Scientist: The target is bacterial dihydrofolate reductase.

Target sequence: MKNLSIIAAVAKGGAIGKNGGLLCHISADLQRFKALTTGHTIVMGRRTFDSLPKGALPNRRNIVITRNPQFSAPGVEVALSVEDAFRMAESDGEVFVIGGEQIYRATLPFASRLYLTEIDATFFGADAFFPDVNWKEWRETLREHHQSDDRNPHPYSFVNYER

Starting nanobody, numbered sequentially along the chain: QVQLVESGGGLVQPGGSLRLSCAASGFTLGSYASSWVRQAPGEGFEWVSSILPGGLTADGDSAKGRFTTSRDDAKNTLYLQMSNLQPEDTGVYYCATMTEDPDGDPEVSWGQGTQVTVSS

Co-folded model of the target and the binder:
């Protein structure tokens, strides 16, 4: 993959979810996610797809990775592996991996950009975590800190990395 | 306009019970997954439970055996029945729902929270 980005909201300790749900999401994170991914290809695992309230996201190419060859959903292209997803998207522009843990881990070696929302809060009992990153390979290119407000119950930062 | 309003919190002795309510307006609660989340004083957030559109629930470790989540579609209201409360259950309890914005993208709404205090 030539133009692979990862986008994730990550709480303290690397937590990204519990039981497939993304309970740490905030409105500002979802607005940034929409702005970055609209018009592009998104790649996700089956559990992440199941967490979407109405299935496939509009105005994006939706690729879902699952080992179940009988899985189908409206607006979804199914890949049976990460390699299959990469082949399907090889002629696309920027491709965004949007989760979950296993998909992040498998795709991180091929990514050249990270779009993180760093959430300044602990979520106890998380069972999904963002993979360990060798930060020596990455350069921070943007960091915008935001305090908590009426719409966002904890402080957060939008952080971009490139390599 | 989407609104979630929690109520039913208060002061209770250890071993006591409370029923929390989350009244939803501006959307049909039963069409979306909803969760109860709590924050202890000076601590992080903890997922308590979720309920899916079909009524299936999933409980966090602290909720198993003591808390029951339900939804009344006629009243558009989510409930958390809490029993055998202990001091470590003290905190602000929020309900949260992931819906969609006018363009069909995910959107999250949180209530303002209701305080639960368990002390002797």
């Amino acid at each position: 993959m030539k133009n692979l980005s990862i986008i994730a909201a990550v709480a303290k300790g690397g937590a990204i979810g519990k039981n497939g749900g993304l309970l740490c999401h905030i409105s500002a994170d979802l607005q940034r996610f929409k702005a970055l991914t609209t018009g592009h290809t998104i790649v996700m695992g089956r559990r992440t797809f199941d967490s979407l309230p109405k299935g496939a996201l509009p105005n994006r190419r939706n690729i879902v990775i699952t080992r179940n060859p009988q899985f189908s959903a409206p607006g979804v292209e199914v890949a049976l592996s990460v390699e299959d997803a990469f082949r399907m998207a090889e002629s696309d522009g920027e491709v965004f991996v949007i989760g979950g843990e296993q998909i992040y881990r498998a795709t991180l070696p091929f990514a050249s950009r990270l779009y993180l929302t760093e959430i300044d809060a602990t979520f106890f009992g998380a069972d999904a975590f963002f993979p360990d990153v060798n930060w020596k390979e990455w350069r921070e290119t943007l960091r915008e800190h935001h305090q908590s407000d009426d719409r966002n119950p904890h402080p957060y930062s939008f952080v971009n990395y490139e390599r | 306009q989407v609104q979630l309003v929690e109520s039913g919190g208060g002061l209770v002795q250890p071993g006591g019970s409370l029923r929390l309510s989350c009244a939803a307006s501006g959307f049909t609660l039963g069409s979306y997954a909803s969760s109860w989340v709590r924050q202890a004083p000076g601590e992080g957030f903890e997922w308590v439970s979720s309920i899916l559109p079909g009524g299936l629930t999933a409980d966090g470790d602290s909720a198993k055996g003591r808390f029951t989540t339900s939804r009344d579609d006629a009243k558009n209201t989510l409930y958390l029945q809490m029993s055998n409360l202990q001091p470590e259950d003290t905190g602000v309890y929020y309900c949260a729902t992931m819906t969609e914005d006018p363009d069909g993208d995910p959107e999250v709404s949180w209530g303002q929270g209701t305080q639960v205090t368990v002390s002797s």

Colleague: All structures and binding effects here are predictions from modelled interfaces, not measurements.

Scientist: What does M98W do in the nanobody's CDR3?

Colleague: Predicted affinity falls sharply. Met98 rests against target His25 and Pro53, whereas the tryptophan design finds no reliable pose. A rigid double ring may be too bulky where a flexible chain fits.

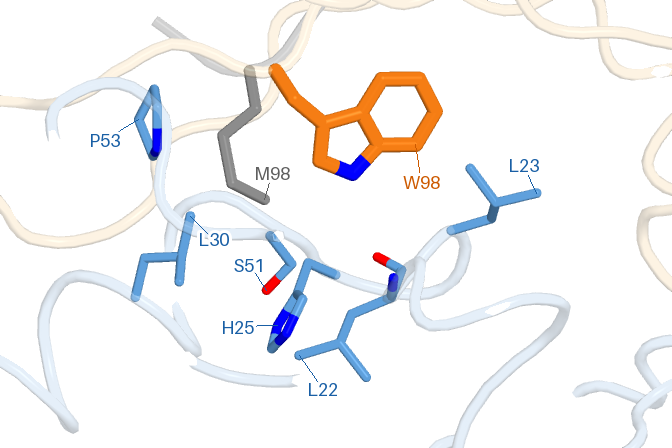
M98W overlaid on the parent pose near target His25 and Pro53, with the old side chain gray, the new orange and target residues blue. The close-ups each come from a single predicted structure, whose polar contacts are dashed; only those that persist from model to model count as bonds in the text.

Scientist: And S31D, in CDR1?

Colleague: Predicted binding is essentially unchanged. Serine and aspartate both just graze target Lys54, and the added charge forms no salt bridge. We keep Ser31.

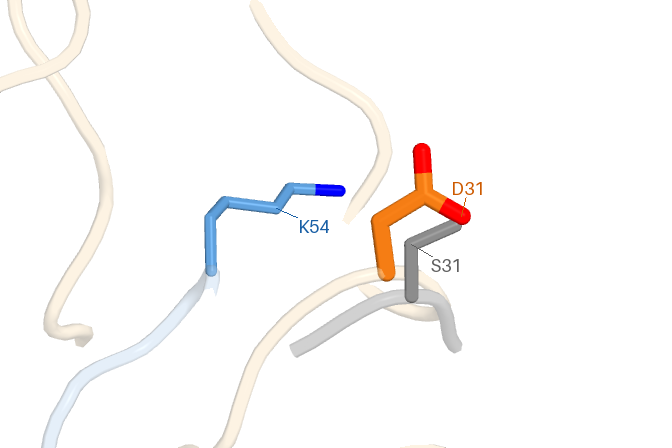
S31D beside target Lys54.

Scientist: What about D103K/P106I/E107L in CDR3?

Colleague: That design ranks far lower, and its placement is uncertain. In the parent, Asp103 and Glu107 form salt bridges with target Lys34 and Arg151, while Pro106 lies against target Leu30, Pro53 and Leu57. Charge reversal or a looser loop could hurt, but their effects cannot be separated.

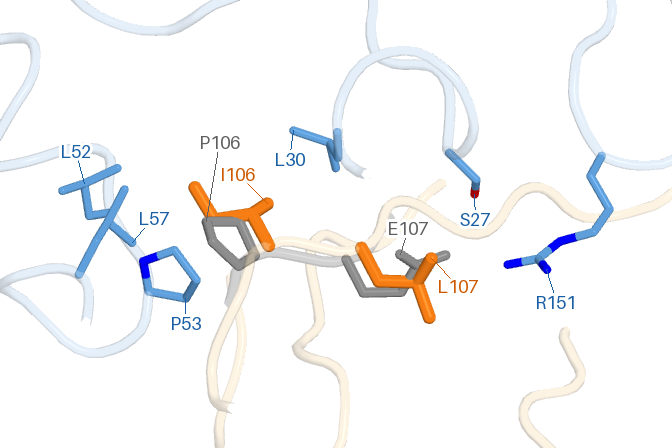
P106I/E107L with target Leu30, Pro53, Leu57 and Arg151.

Scientist: How does Y32T/M98A/D101Y fare?

Colleague: It is strongly disfavored by the calculation, with no dependable pose. The side chains it shortens, Tyr32 and Met98, originally cover target Lys54, His25 and Pro53. Tyrosine also cannot reproduce Asp101's salt bridge to target Lys34. Any of these could matter.

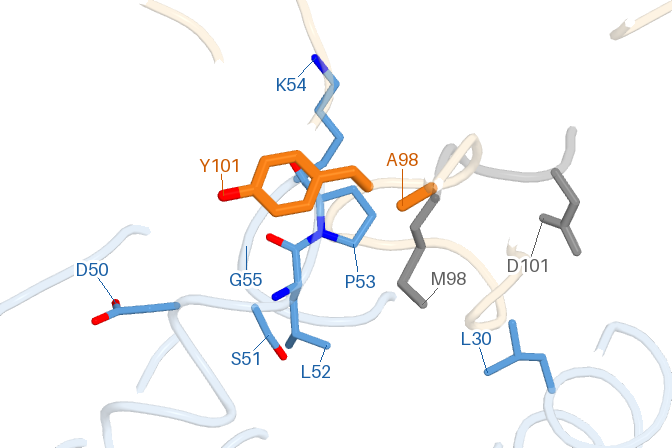
M98A/D101Y overlaid on the parent pose near target Leu30, Pro53 and Lys54.

Scientist: What happens with S50K, in CDR2?

Colleague: Predicted binding is improved, and this becomes the parent sequence. Neither serine nor lysine touches the target consistently here, so the contacts leave the gain unexplained.

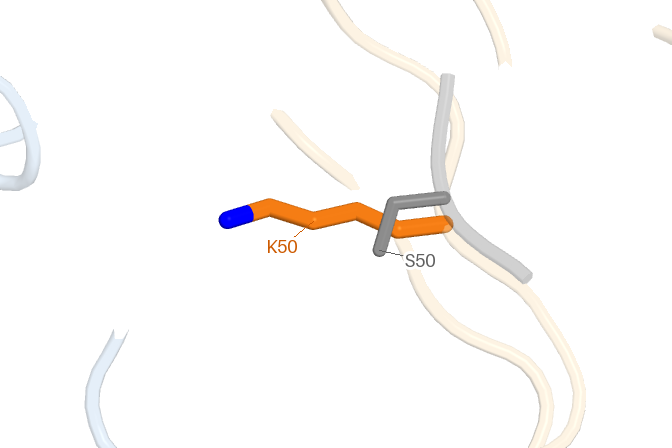
S50K, with no target residue near enough to draw.

Scientist: Suppose we add S31R/G104A/V108T.

Colleague: The result is far inferior by the score and has no well-defined pose. Ser31 and Gly104 only brush target Lys54 and Pro58, but Val108 nestles against target His25, Ile26, Ser27 and Leu30. A polar threonine may suit that patch poorly, though the other replacements could be responsible.

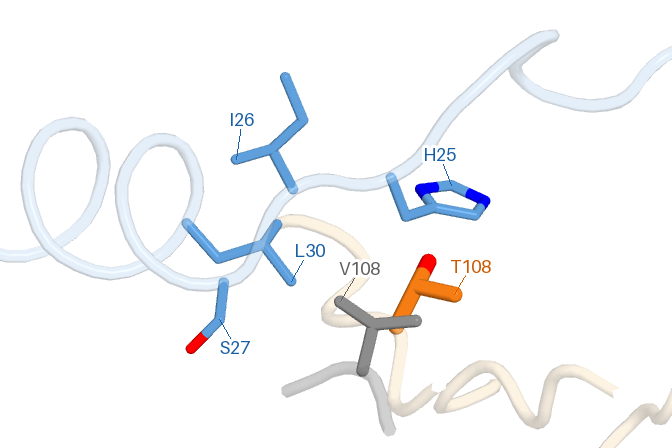
V108T overlaid on the parent pose with target His25, Ile26, Ser27 and Leu30.

Scientist: And D105I, in CDR3?

Colleague: Predicted affinity falls. Asp105 pairs with both Lys34 and Arg60 of the target, while isoleucine offers only packing against its Leu30, Phe33 and Lys34. Elsewhere, nanobody Met98 and Trp110 gain contacts as Tyr32 and Val108 lose some. The new packing apparently cannot make up for the salt bridges.

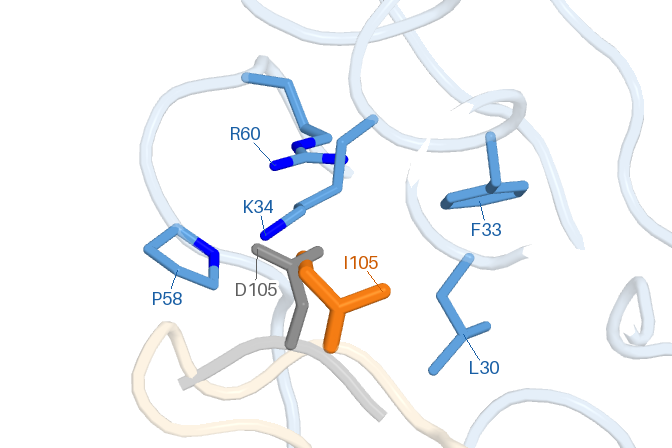
D105I among target Leu30, Phe33, Lys34 and Arg60.

Scientist: What does the calculation make of D103R/D105Y/V108K?

Colleague: It ranks much lower and cannot be placed with confidence. The acidic partners of target Lys34 and Arg60 give way to a base and a ring, and a charge replaces the valine beside target Leu30. Repulsion and poor packing are both plausible.

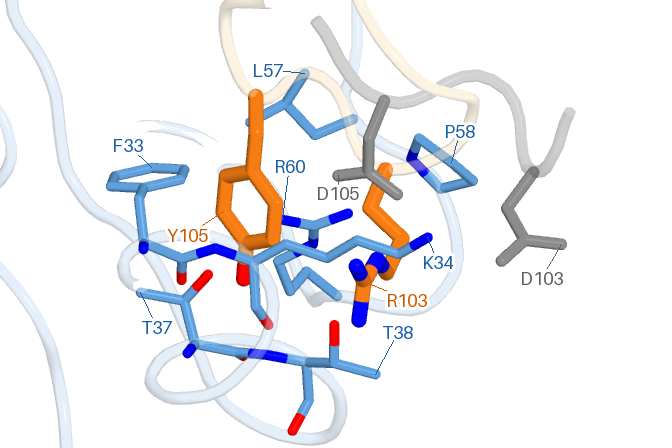
D103R/D105Y overlaid on the parent pose near target Lys34 and Arg60.

Scientist: What about G104W alone?

Colleague: Predicted binding is greatly reduced. Gly104 makes only glancing contact with target Pro58, yet tryptophan leaves the complex without a trustworthy pose. Sitting between nanobody Asp103 and Asp105, glycine may provide the room or backbone freedom their salt bridges need.

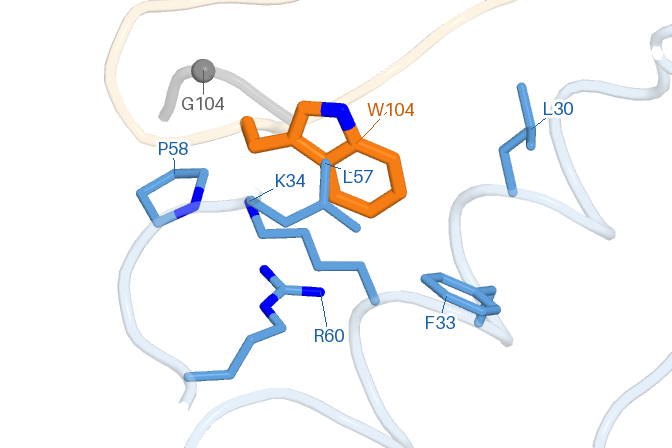
G104W near target Lys34, Leu57, Pro58 and Arg60.

Scientist: How about D101E/D103A/D105L?

Colleague: The calculation heavily disfavors it, and no clear binding arrangement emerges. All three aspartates pair with target Lys34, and Asp105 also reaches target Arg60. Lengthening one and neutralizing the others probably dismantles this network.

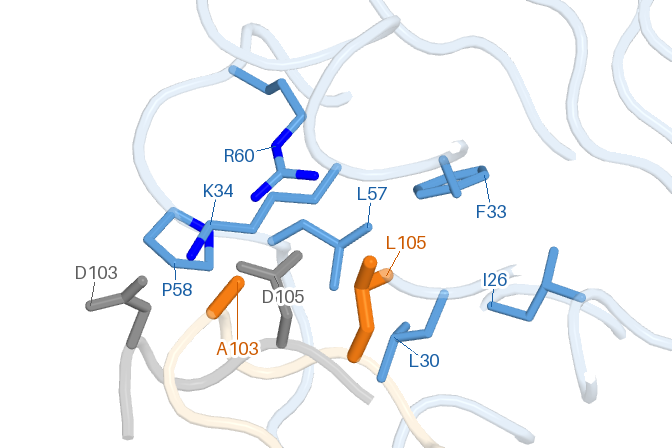
D103A/D105L near target Leu30, Lys34 and Arg60.

Scientist: And E100D/D103V/G104N, in the same loop?

Colleague: Predicted affinity falls steeply, with the pose again uncertain. The design shortens Glu100, which lies along target Lys54, removes Asp103's charge opposite target Lys34, and gives position 104 a side chain. No single replacement can be blamed.

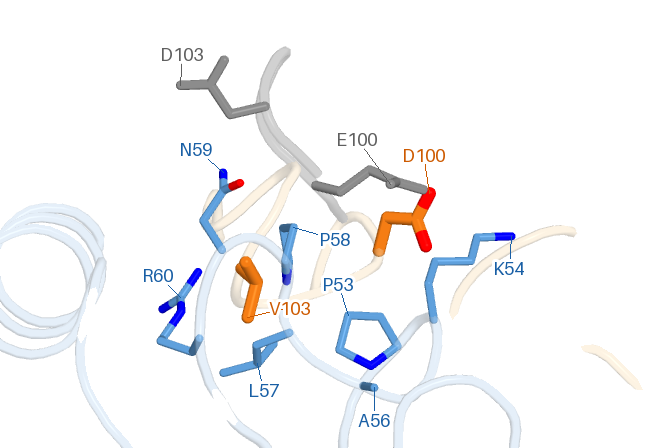
E100D/D103V overlaid on the parent pose near target Lys54, Pro58 and Arg60.

Scientist: What does reversing a charge with E107R do?

Colleague: It ranks about level with the parent. Glu107, which by now hydrogen-bonds to target Ser27, gives way to an arginine that skims target Leu30. Nanobody Tyr32 and Pro106 gain packing on target Pro53 and Leu30, respectively. This acid seems dispensable, although we retain it.

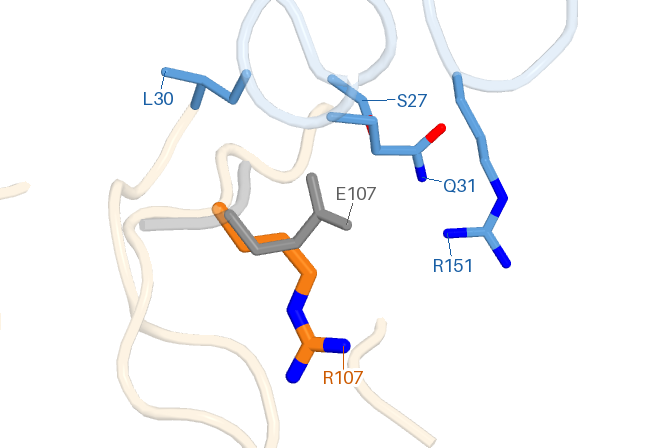
E107R near target Ser27, Leu30 and Arg151.

Scientist: What about L56A/M98L/T99S, across CDR2 and CDR3?

Colleague: It is superior by the score and becomes the parent sequence. Leu98 keeps methionine's contact with target Pro53 but trades target His25 for Leu22, a natural hydrophobic partner. Position 56 still lacks a stable contact, and 99 still grazes target Pro53. Nanobody Asp105 and Pro106 also settle against target Pro58 and Leu30. Better loop packing may explain the gain, but credit belongs to the set.

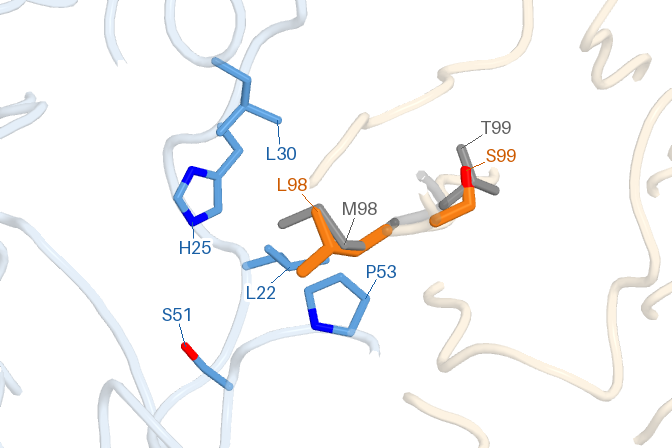
M98L/T99S with target Leu22, His25 and Pro53.

Scientist: And L98R on that background?

Colleague: Predicted binding is reduced by a wide margin. Where leucine sits snugly on target Leu22 and Pro53, arginine only brushes them and the neighboring Gly21 and Ser51. Nanobody Asp105, Pro106 and Val108 lose packing too, despite new contacts elsewhere. With the tryptophan result, this suggests a site for a medium-sized nonpolar side chain.

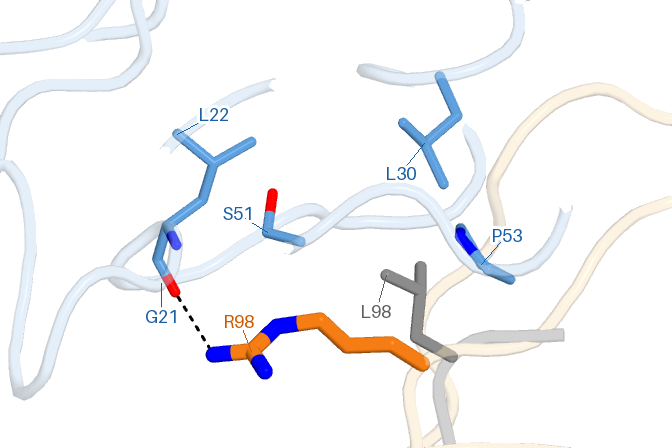
L98R near target Gly21, Leu22, Ser51 and Pro53.

Scientist: How does T97W/E100Q/P102E in CDR3 compare?

Colleague: Predicted affinity rises, making this the parent sequence. Positions 97 and 102 have no persistent target contact before or after, and Gln100 stays on target Lys54 while losing glutamate's contact with target Pro53.

The pose shifts, however. Framework Phe45 leaves target Ala121, Thr122 and Phe123, packs against target Arg151 and uses its backbone to hydrogen-bond to target Ser148. Framework Val37 meets target Pro153. This reseating may underlie the gain, though which replacement drives it is unclear.

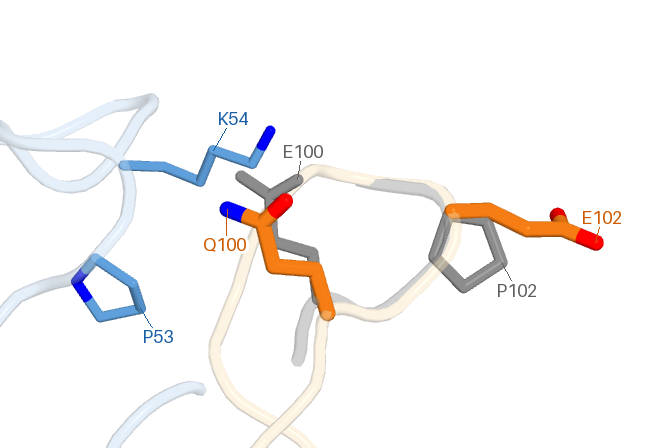
E100Q/P102E near target Pro53 and Lys54.

Scientist: What about D101E by itself?

Colleague: That design is markedly inferior by the score. Asp101 forms a salt bridge with target Lys34, but glutamate finds no lasting partner. The pose moves as well: framework Phe45 returns to target Ala121 and Thr122, and Val37 leaves target Pro153. With the charge unchanged, the extra methylene presumably upsets the geometry.

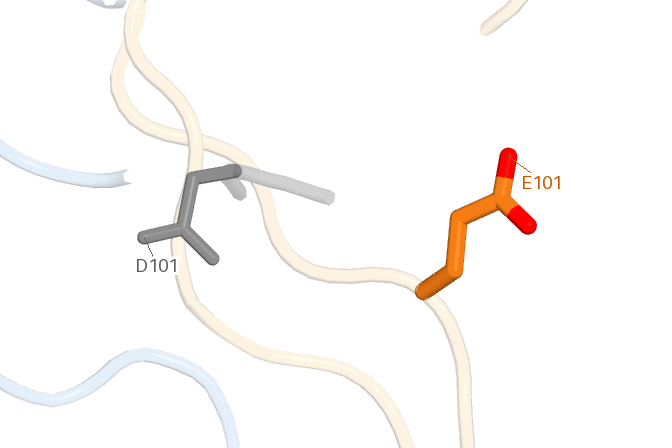
D101E with the earlier binder overlaid on the new pose and no target residue close enough to draw.

Scientist: Which design comes out best overall?

Colleague: The one carrying S50K/L56A/T97W/M98L/T99S/E100Q/P102E. It ranks far higher than the start, and its predicted interface is confident.

Final sequence: QVQLVESGGGLVQPGGSLRLSCAASGFTLGSYASSWVRQAPGEGFEWVSKILPGGATADGDSAKGRFTTSRDDAKNTLYLQMSNLQPEDTGVYYCAWLSQDEDGDPEVSWGQGTQVTVSS

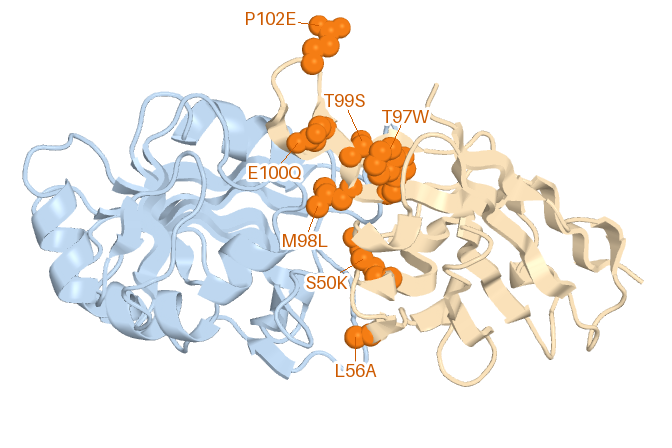
The final complex, with the target pale blue, the nanobody pale orange and side chains that differ from the start as orange spheres.

Scientist: So what does this target want from a binder?

Colleague: The predictions favor acidic CDR3 side chains facing target Lys34 and Arg60. Asp101 and Asp105 have support from single replacements, while Asp103 shares the network but changes only in combinations. Beside them, the favored design has glycine at 104 and compact nonpolar residues at 98, 106 and 108. In the final pose, Leu98 and Val108 lie against target His25, and Pro106 against target Leu30 and Leu57.

The framework and CDR2 supply the other main surface. Aromatic Phe45 and Trp110 cover target Arg151 and Pro153, while Trp47 spreads over a patch including target Ile119, Phe123 and His154. In CDR2, Lys50 now hydrogen-bonds to the backbone of target Leu23, and Leu52 and Ala56 pack against target Lys18. These framework roles rest on modelled contacts alone.

Positions 31 and 107 tolerate the single charge changes tried. The predictions argue against a bulky ring or positive charge at 98, a large side chain at 104, a hydrophobic substitute for Asp105, and even the modest lengthening of Asp101 to glutamate.